# Side-chain replacements in an antibody Fv against a Big-1 domain-containing protein

The starting design was an antibody Fv modelled across strands, loops and a helical stretch of a Big-1 domain-containing protein from Streptomycetaceae. All structures and binding effects described here were computed, not measured.

Target sequence: MTSDKKPVQLTARTVSGHVVANAPISGDFEATLTDTDGKPIVGRQITFYSTASGQRVGSATTDQSGIAKLNSGSKILDPVIVASTLTTGCEARFEGDDEYQAASAHAGTAVGV

Starting design: VH: QVQLVQSGAEVKKPGSSVKVSCKASGYSILIDYIHWVRQAPGQGLEWMGWIIPDDGNTQYNEKFKGRVTITADKSTSTAYMELSSLRSEDTAVYYCARRHDETLYWGQGTTVTVSS VL: DIQMTQSPSSLSASVGDRVTITCKASQNISNVLAWYQQKPGKAPKSLISSASTLQSGVPSRFSGSGSGTDFTLTISSLQPEDFATYFCQQEVLLPQTFGQGTKVEIK

This is the structural model for those sequences.
Amino acid sequence: MTSDKKPVQLTARTVSGHVVANAPISGDFEATLTDTDGKPIVGRQITFYSTASGQRVGSATTDQSGIAKLNSGSKILDPVIVASTLTTGCEARFEGDDEYQAASAHAGTAVGV
Amino acid sequence: QVQLVQSGAEVKKPGSSVKVSCKASGYSILIDYIHWVRQAPGQGLEWMGWIIPDDGNTQYNEKFKGRVTITADKSTSTAYMELSSLRSEDTAVYYCARRHDETLYWGQGTTVTVSS
Amino acid sequence: DIQMTQSPSSLSASVGDRVTITCKASQNISNVLAWYQQKPGKAPKSLISSASTLQSGVPSRFSGSGSGTDFTLTISSLQPEDFATYFCQQEVLLPQTFGQGTKVEIK
């Protein structure tokens, strides 16, 4: 049928926060989900994984701009895994749904402090 | 079931290069990470680097400092590891491994012998 | 680099024994640790990920515990097919590093 799921565009990036004395490395994991015309896809869950270990870091839901942000400084996130993910890279994953195809994107190591 | 099949054993002279291949069958390698790990005779395992075949992004163990190059050919689902300026201490079994979720799945290994 | 130190380097045990292998990281790696089994002439096989998560197809007599720097692999009732060398691996920082291995021999 012509009801095949629609392709999407997914991009990912990391933004390192400032390192404070005696505090773990922090930052944000971001992903942008759009259709092939660049229109934001709202209300979809994006899950972030560590490149180094394949472990799940956390998830966030896309906002009105199609952006899912996971704040790595949250107390629910393991600071060692967060630091590892910021320094070795992450993978953002959209699992797809009834309307949209799944997608993944890689963000390289965080660059700044 | 996913299978990684590596190229055959090689005997090399010091100063030369070796290129080991690792072909994935039963899936595309586009979204998986491919690691290279070696094991010298009677020794432990040593991580050499990885590649993300989808975009060609690589990371290397600094120990090999410019002697290792990891590449991938998406059209053939094959990853490659080339080690240059070979030394006798590079004699080892070389493994490729893919990460699927939290698990590494290993190829059968390729024996590389460096002898004068 | 994160150094991984296994203990003991080798051990001998009888079928049915409880076997414990330890792995110590030189710095906090949270639970980002894997265990592998390697039989002579074979590639390593994944046993445990995330310090304690048993991999598919691995017998339930294998278990892992620990977090931070001290980790343990336990074989609750050793079987003849468990004769192998066991490695731990940290996956938190690059270069990823392995313990030197623990050889388990059946009496």

Residues are numbered sequentially along each chain, not by an antibody convention. Heavy Y33, W50 and I52 covered target T51, A52 and H106, and heavy D101 formed a salt bridge with target R93. Heavy R99 and light Q96 hydrogen-bonded to the target backbone around A52. Light S30, N31 and V32 met target Q55, D78, V80 and I81, while light V92 and L94 lay against the helix at target S84 and T88.

Each mutant was compared with the parent sequence, the best design up to that point.

## Heavy I31->V, Y33->R and I52->F

With heavy I31->V, Y33->R and I52->F, the mutant was predicted to bind worse and could not be placed reliably. Heavy Y33 had hydrogen-bonded to target T51 and, like heavy I52, rested on target H106, whereas heavy I31 was peripheral. Losing the tyrosine ring may have mattered, but its effect was not isolated.

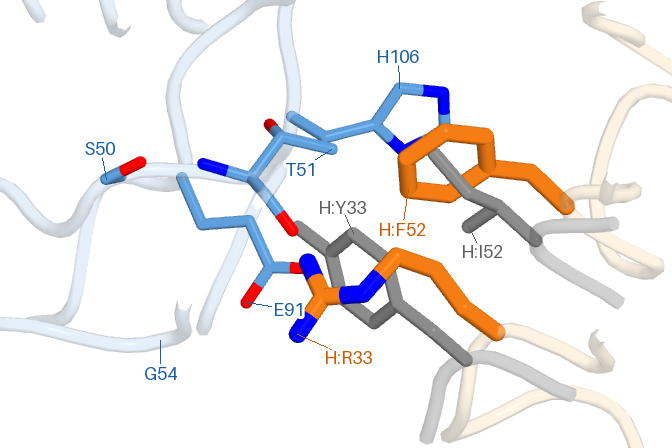
Heavy Y33->R and I52->F near target T51, E91 and H106, with old side chains gray, new ones orange and target residues blue. Only one of the repeated predictions is pictured each time, with dashes for its possible hydrogen bonds; the description keeps to bonds found in a majority of the models.

## Light S30->R and V32->H

Light S30->R and V32->H greatly reduced predicted binding, leaving no dependable model of the complex. Light S30 had hydrogen-bonded to target D78, and light V32 had packed against target Q55 and I81. Arginine could in principle pair with the aspartate, but may have been too long here.

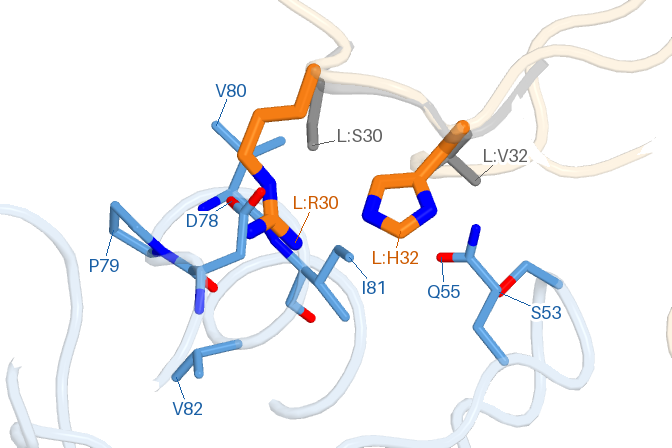
Light S30->R and V32->H, laid onto the parent's pose, near target Q55, D78, V80 and I81.

## Heavy I52->M and D54->H

Heavy I52->M with D54->H gave a better predicted binder, which became the parent sequence. Methionine lay against target H106 as isoleucine had, and neither residue at heavy 54 made a persistent contact. The contacts therefore did not explain the gain.

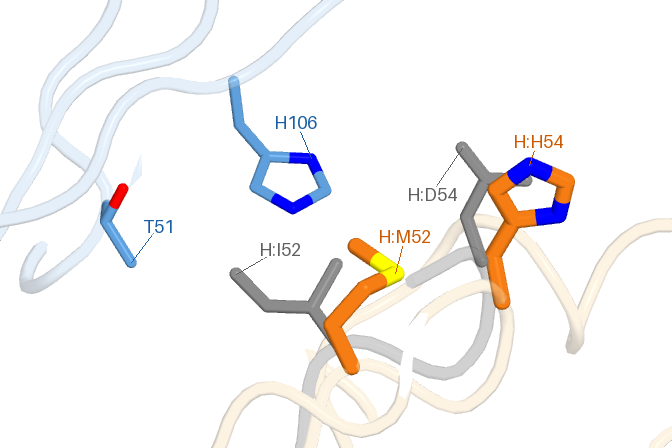
Heavy I52->M and D54->H with target T51 and H106.

## Light N31->K and E91->G

Light N31->K and E91->G were predicted to impair binding, and were dropped. Lysine lost the asparagine's hydrogen bond to target Q55, and glycine gave up the packing on target S53. Some packing appeared elsewhere, but light V32 left target I81 and heavy D101 lost its salt bridge. Either replacement could have loosened the fit around the target loop.

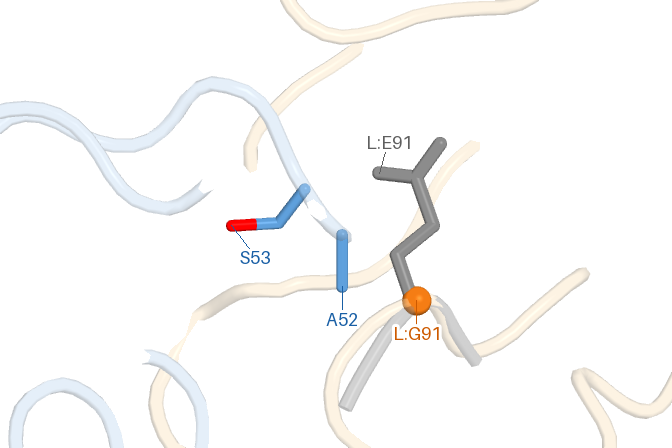
Light E91->G beside target A52 and S53.

## Light S30->A, V32->N and L93->Y

The mutant carrying light S30->A, V32->N and L93->Y was expected to be a much weaker binder, and its position on the target was uncertain. Alanine lacked a hydroxyl for target D78, and asparagine offered less nonpolar surface for target I81; both were plausible costs. Light L93 had only grazed target T87.

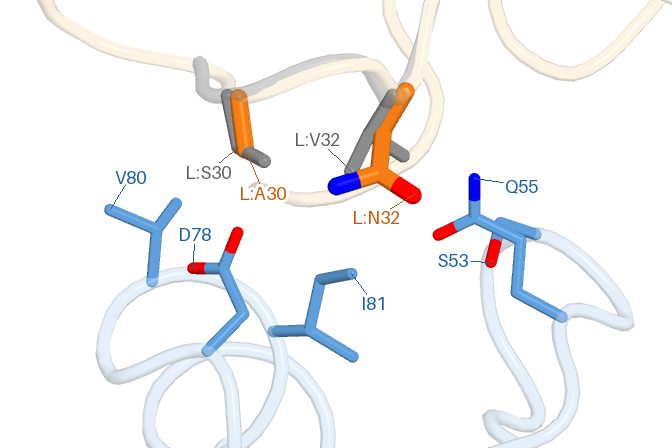
Light V32->N and S30->A, superimposed on the parent's pose, near target Q55, D78, V80 and I81.

## Heavy D101->Y and T103->V

After heavy D101->Y and T103->V, predicted binding was improved, and both were carried forward. In place of the salt bridge, tyrosine packed against target Y49 and R93 and hydrogen-bonded to target R93 and E95. Heavy Y33 also gained packing and a hydrogen bond at target E91. Heavy 103 had no lasting contact before or after, so the broader contact at heavy 101 was the likelier cause.

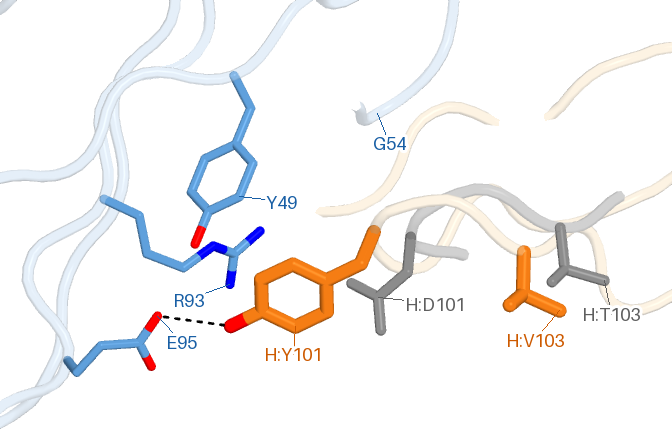
Heavy D101->Y and T103->V with target Y49, R93 and E95.

## Light S30->T and L94->A

Light S30->T with L94->A produced a far poorer predicted binder with no reliable placement. Threonine retained a hydroxyl, but its branch may have crowded the site by target D78 and V80. Alanine was probably too short to replace the leucine against target T88.

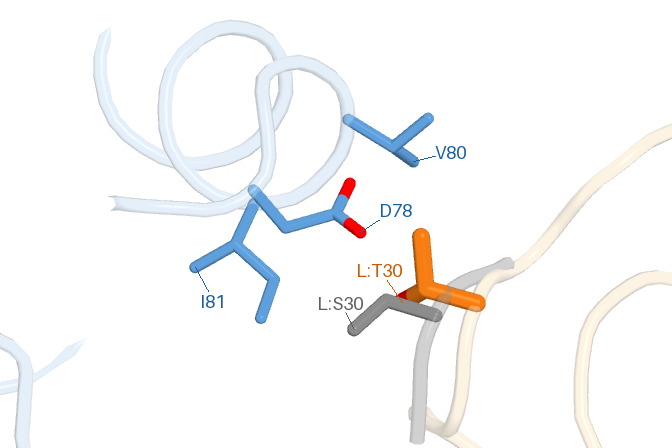
Light S30->T near target D78, V80 and I81.

## Heavy Y101->V, light V32->K and light L94->F

The combination of heavy Y101->V, light V32->K and light L94->F was predicted to bind better and became the new parent sequence. Light K32 retained the packing on target Q55 and I81, reached target S53 and hydrogen-bonded to target Q55, as suits a long nonpolar stem with a polar tip. Light F94 extended from target T88 to T51 and A52. Heavy V101 kept only the contact with target Y49.

Elsewhere, heavy I31 engaged target A102 and S104, while heavy Y33 lost its hydrogen bond to target E91 and heavy D32 came close to that like-charged residue. The light-chain gains may have outweighed the losses, although no replacement was tested alone.

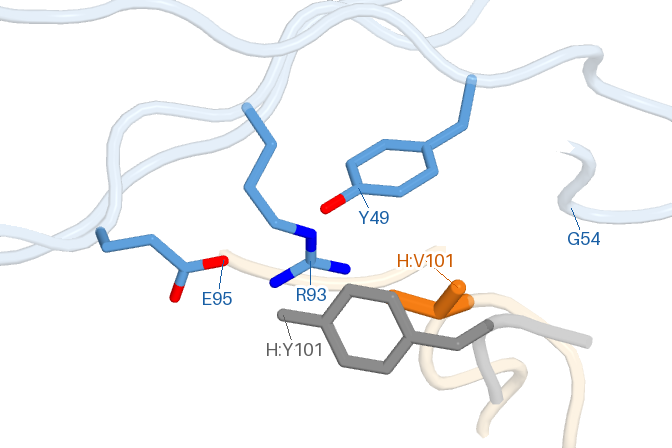
Heavy Y101->V with target Y49, R93 and E95.

## Heavy Y33->V and D55->I

Predicted binding was sharply reduced by heavy Y33->V and D55->I, and no convincing complex emerged. Heavy Y33 had spanned target T51, E91 and H106, and heavy D55 had hydrogen-bonded to the backbone of target H106. Neither new side chain could form hydrogen bonds, which may account for the decline.

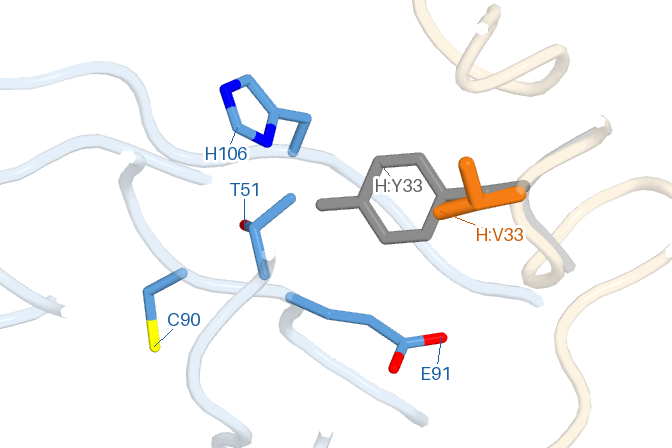
Heavy Y33->V, overlaid on the parent's pose, near target T51, E91 and H106.

## Light S30->N and E91->Y

Light S30->N and E91->Y left predicted binding essentially unchanged, so the parent sequence was retained. Asparagine reproduced the serine's hydrogen bond to target D78 and its packing on target V80 and I81. Tyrosine preserved the packing and backbone hydrogen bond at target S53, suggesting that light 91 did not need a charge.

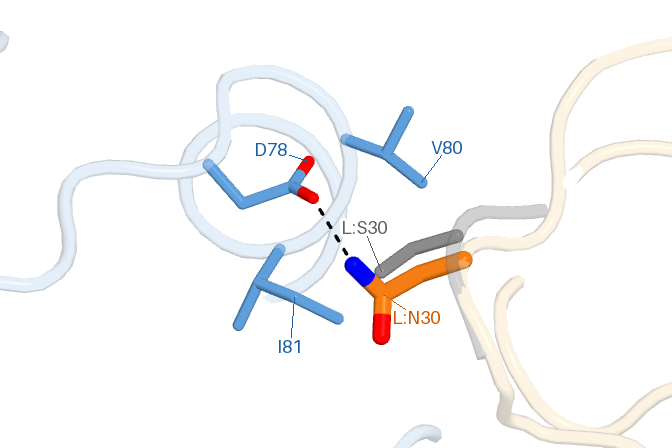
Light S30->N beside target D78, V80 and I81.

## Light K32->Y and V92->L

With light K32->Y and V92->L, the mutant was expected to be a much weaker binder. Tyrosine added packing on target V80 but lacked the lysine's charge and its hydrogen bond to target Q55, which instead bonded to light S50. Leucine kept the backbone hydrogen bond to target S84 and also packed against it. Losing the lysine may have contributed, but the contacts did not explain so large a decline.

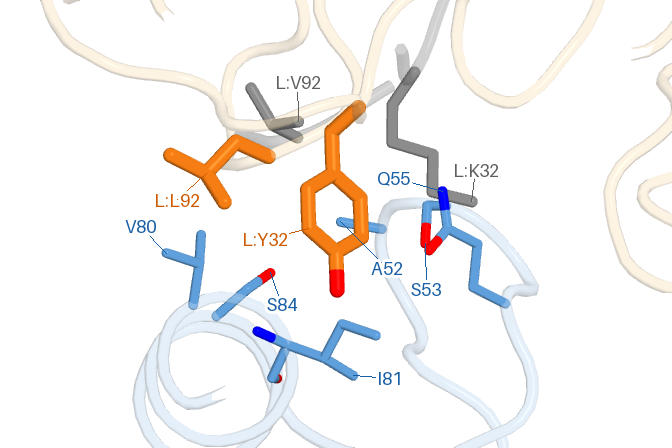
Light K32->Y and V92->L among target S53, Q55, V80, I81 and S84.

## Heavy Y33->K, heavy R99->I and light F94->L

Heavy Y33->K, heavy R99->I and light F94->L together gave a far poorer predicted binder whose placement was unresolved. They removed both aromatic rings contacting target T51 and the arginine that had hydrogen-bonded to the backbone of target A52. That target loop probably lost much of its support.

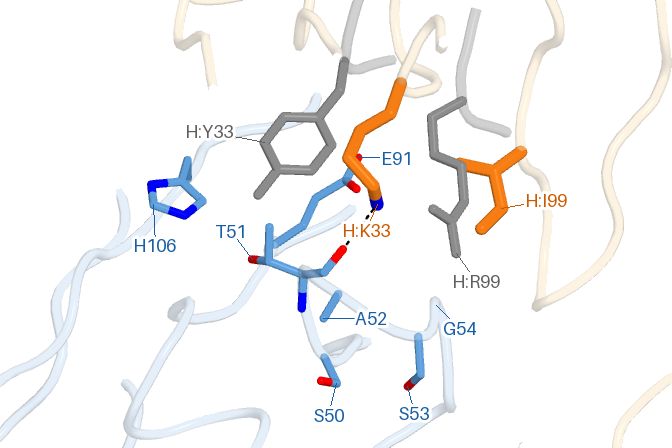
Heavy Y33->K and R99->I near target T51, A52, S53 and H106.

## Heavy D55->E and light F94->Q

Heavy D55->E with light F94->Q was predicted to impair binding severely. Glutamate kept the hydrogen bond to the backbone of target H106 and added packing on target A105. Glutamine touched target T88 but not T51 or A52, and light E91 lost its backbone hydrogen bond to target S53. This pointed to the missing ring as the likelier cause.

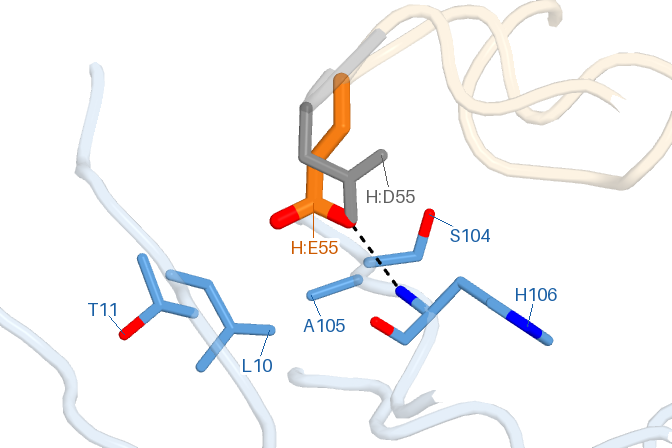
Heavy D55->E with target S104, A105 and H106.

## Heavy I31->Q and light I29->L

The mutant with heavy I31->Q and light I29->L was predicted to bind much worse. Glutamine retained contact with target A102 and S104, but lost the packing on target A103 and the hydrogen bond from its backbone to target R93. Light 29 merely brushed target V80 in both designs. These modest changes did not fully explain the drop, and altered loop shapes may have contributed.

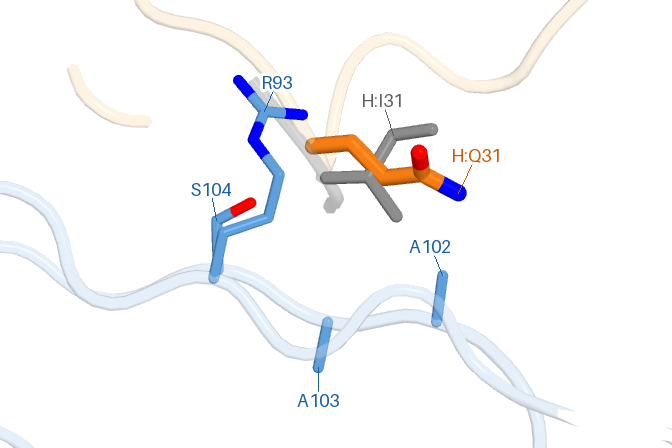
Heavy I31->Q near target R93, A102, A103 and S104.

## Heavy M52->N, heavy V101->D and light Q96->P

Predicted binding was greatly reduced with heavy M52->N, heavy V101->D and light Q96->P. Asparagine traded packing along target S104 to H106 for a hydrogen bond to target E91. Aspartate left target Y49 without restoring the original salt bridge, and proline lost the hydrogen bond to the backbone of target A52. The Fv shifted on the target, and heavy I31 lost its hold on target A102 and S104, suggesting that several anchors had weakened together.

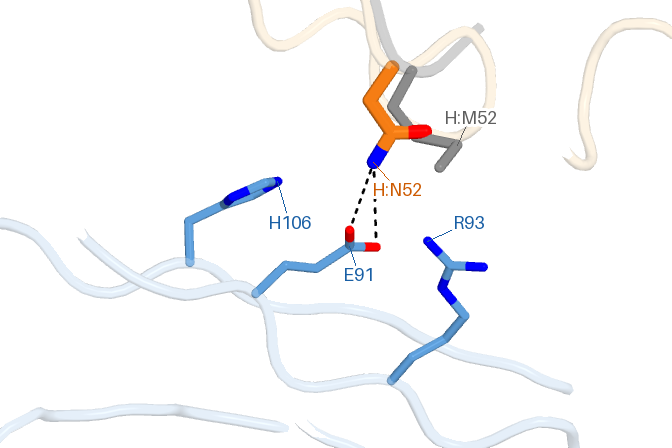
Heavy M52->N near target E91, R93 and H106, with the old binder laid onto the new pose.

## The best design and what the predictions favored

The best design carried heavy I52->M, D54->H, D101->V and T103->V, with light V32->K and L94->F. It was predicted to bind far better than the starting design, and its interface was modelled with confidence. In that model, heavy H54 hydrogen-bonded to the backbone of target L10, and heavy D32 formed a salt bridge with target R93.

Final design: VH: QVQLVQSGAEVKKPGSSVKVSCKASGYSILIDYIHWVRQAPGQGLEWMGWIMPHDGNTQYNEKFKGRVTITADKSTSTAYMELSSLRSEDTAVYYCARRHVEVLYWGQGTTVTVSS VL: DIQMTQSPSSLSASVGDRVTITCKASQNISNKLAWYQQKPGKAPKSLISSASTLQSGVPSRFSGSGSGTDFTLTISSLQPEDFATYFCQQEVLFPQTFGQGTKVEIK

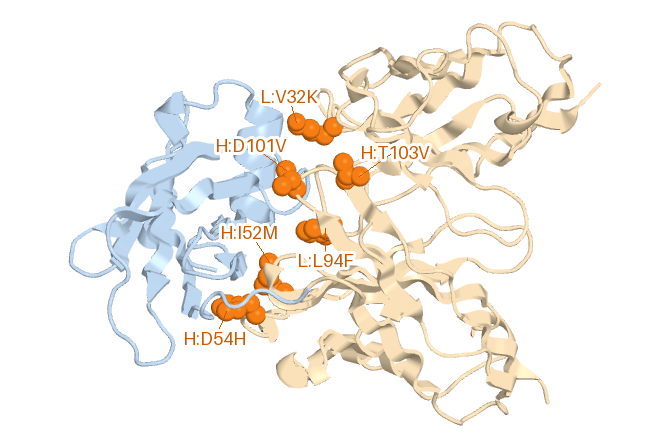
The whole final complex, with the target pale blue, the binder pale orange and side chains that differ from the start as orange spheres.

Because replacements were always made in groups, preferences at single positions remained inferences. The predictions favored aromatic rings against target T51: tyrosine at heavy 33, also reaching target H106, and phenylalanine at light 94, also covering target A52 and T88. They favored nonpolar side chains at heavy 31, 52 and 101, against target A102, H106 and Y49 respectively.

The favored polar contacts were lysine at light 32 for target Q55, serine or asparagine at light 30 for target D78, and heavy R99 and light Q96 for the backbone of target A52. Light 91 accepted glutamate or tyrosine. The changes to avoid, on these predictions, were replacing heavy Y33, putting a small or polar residue at light 94, and removing side chains that hydrogen-bonded to the target loop from T51 to Q55.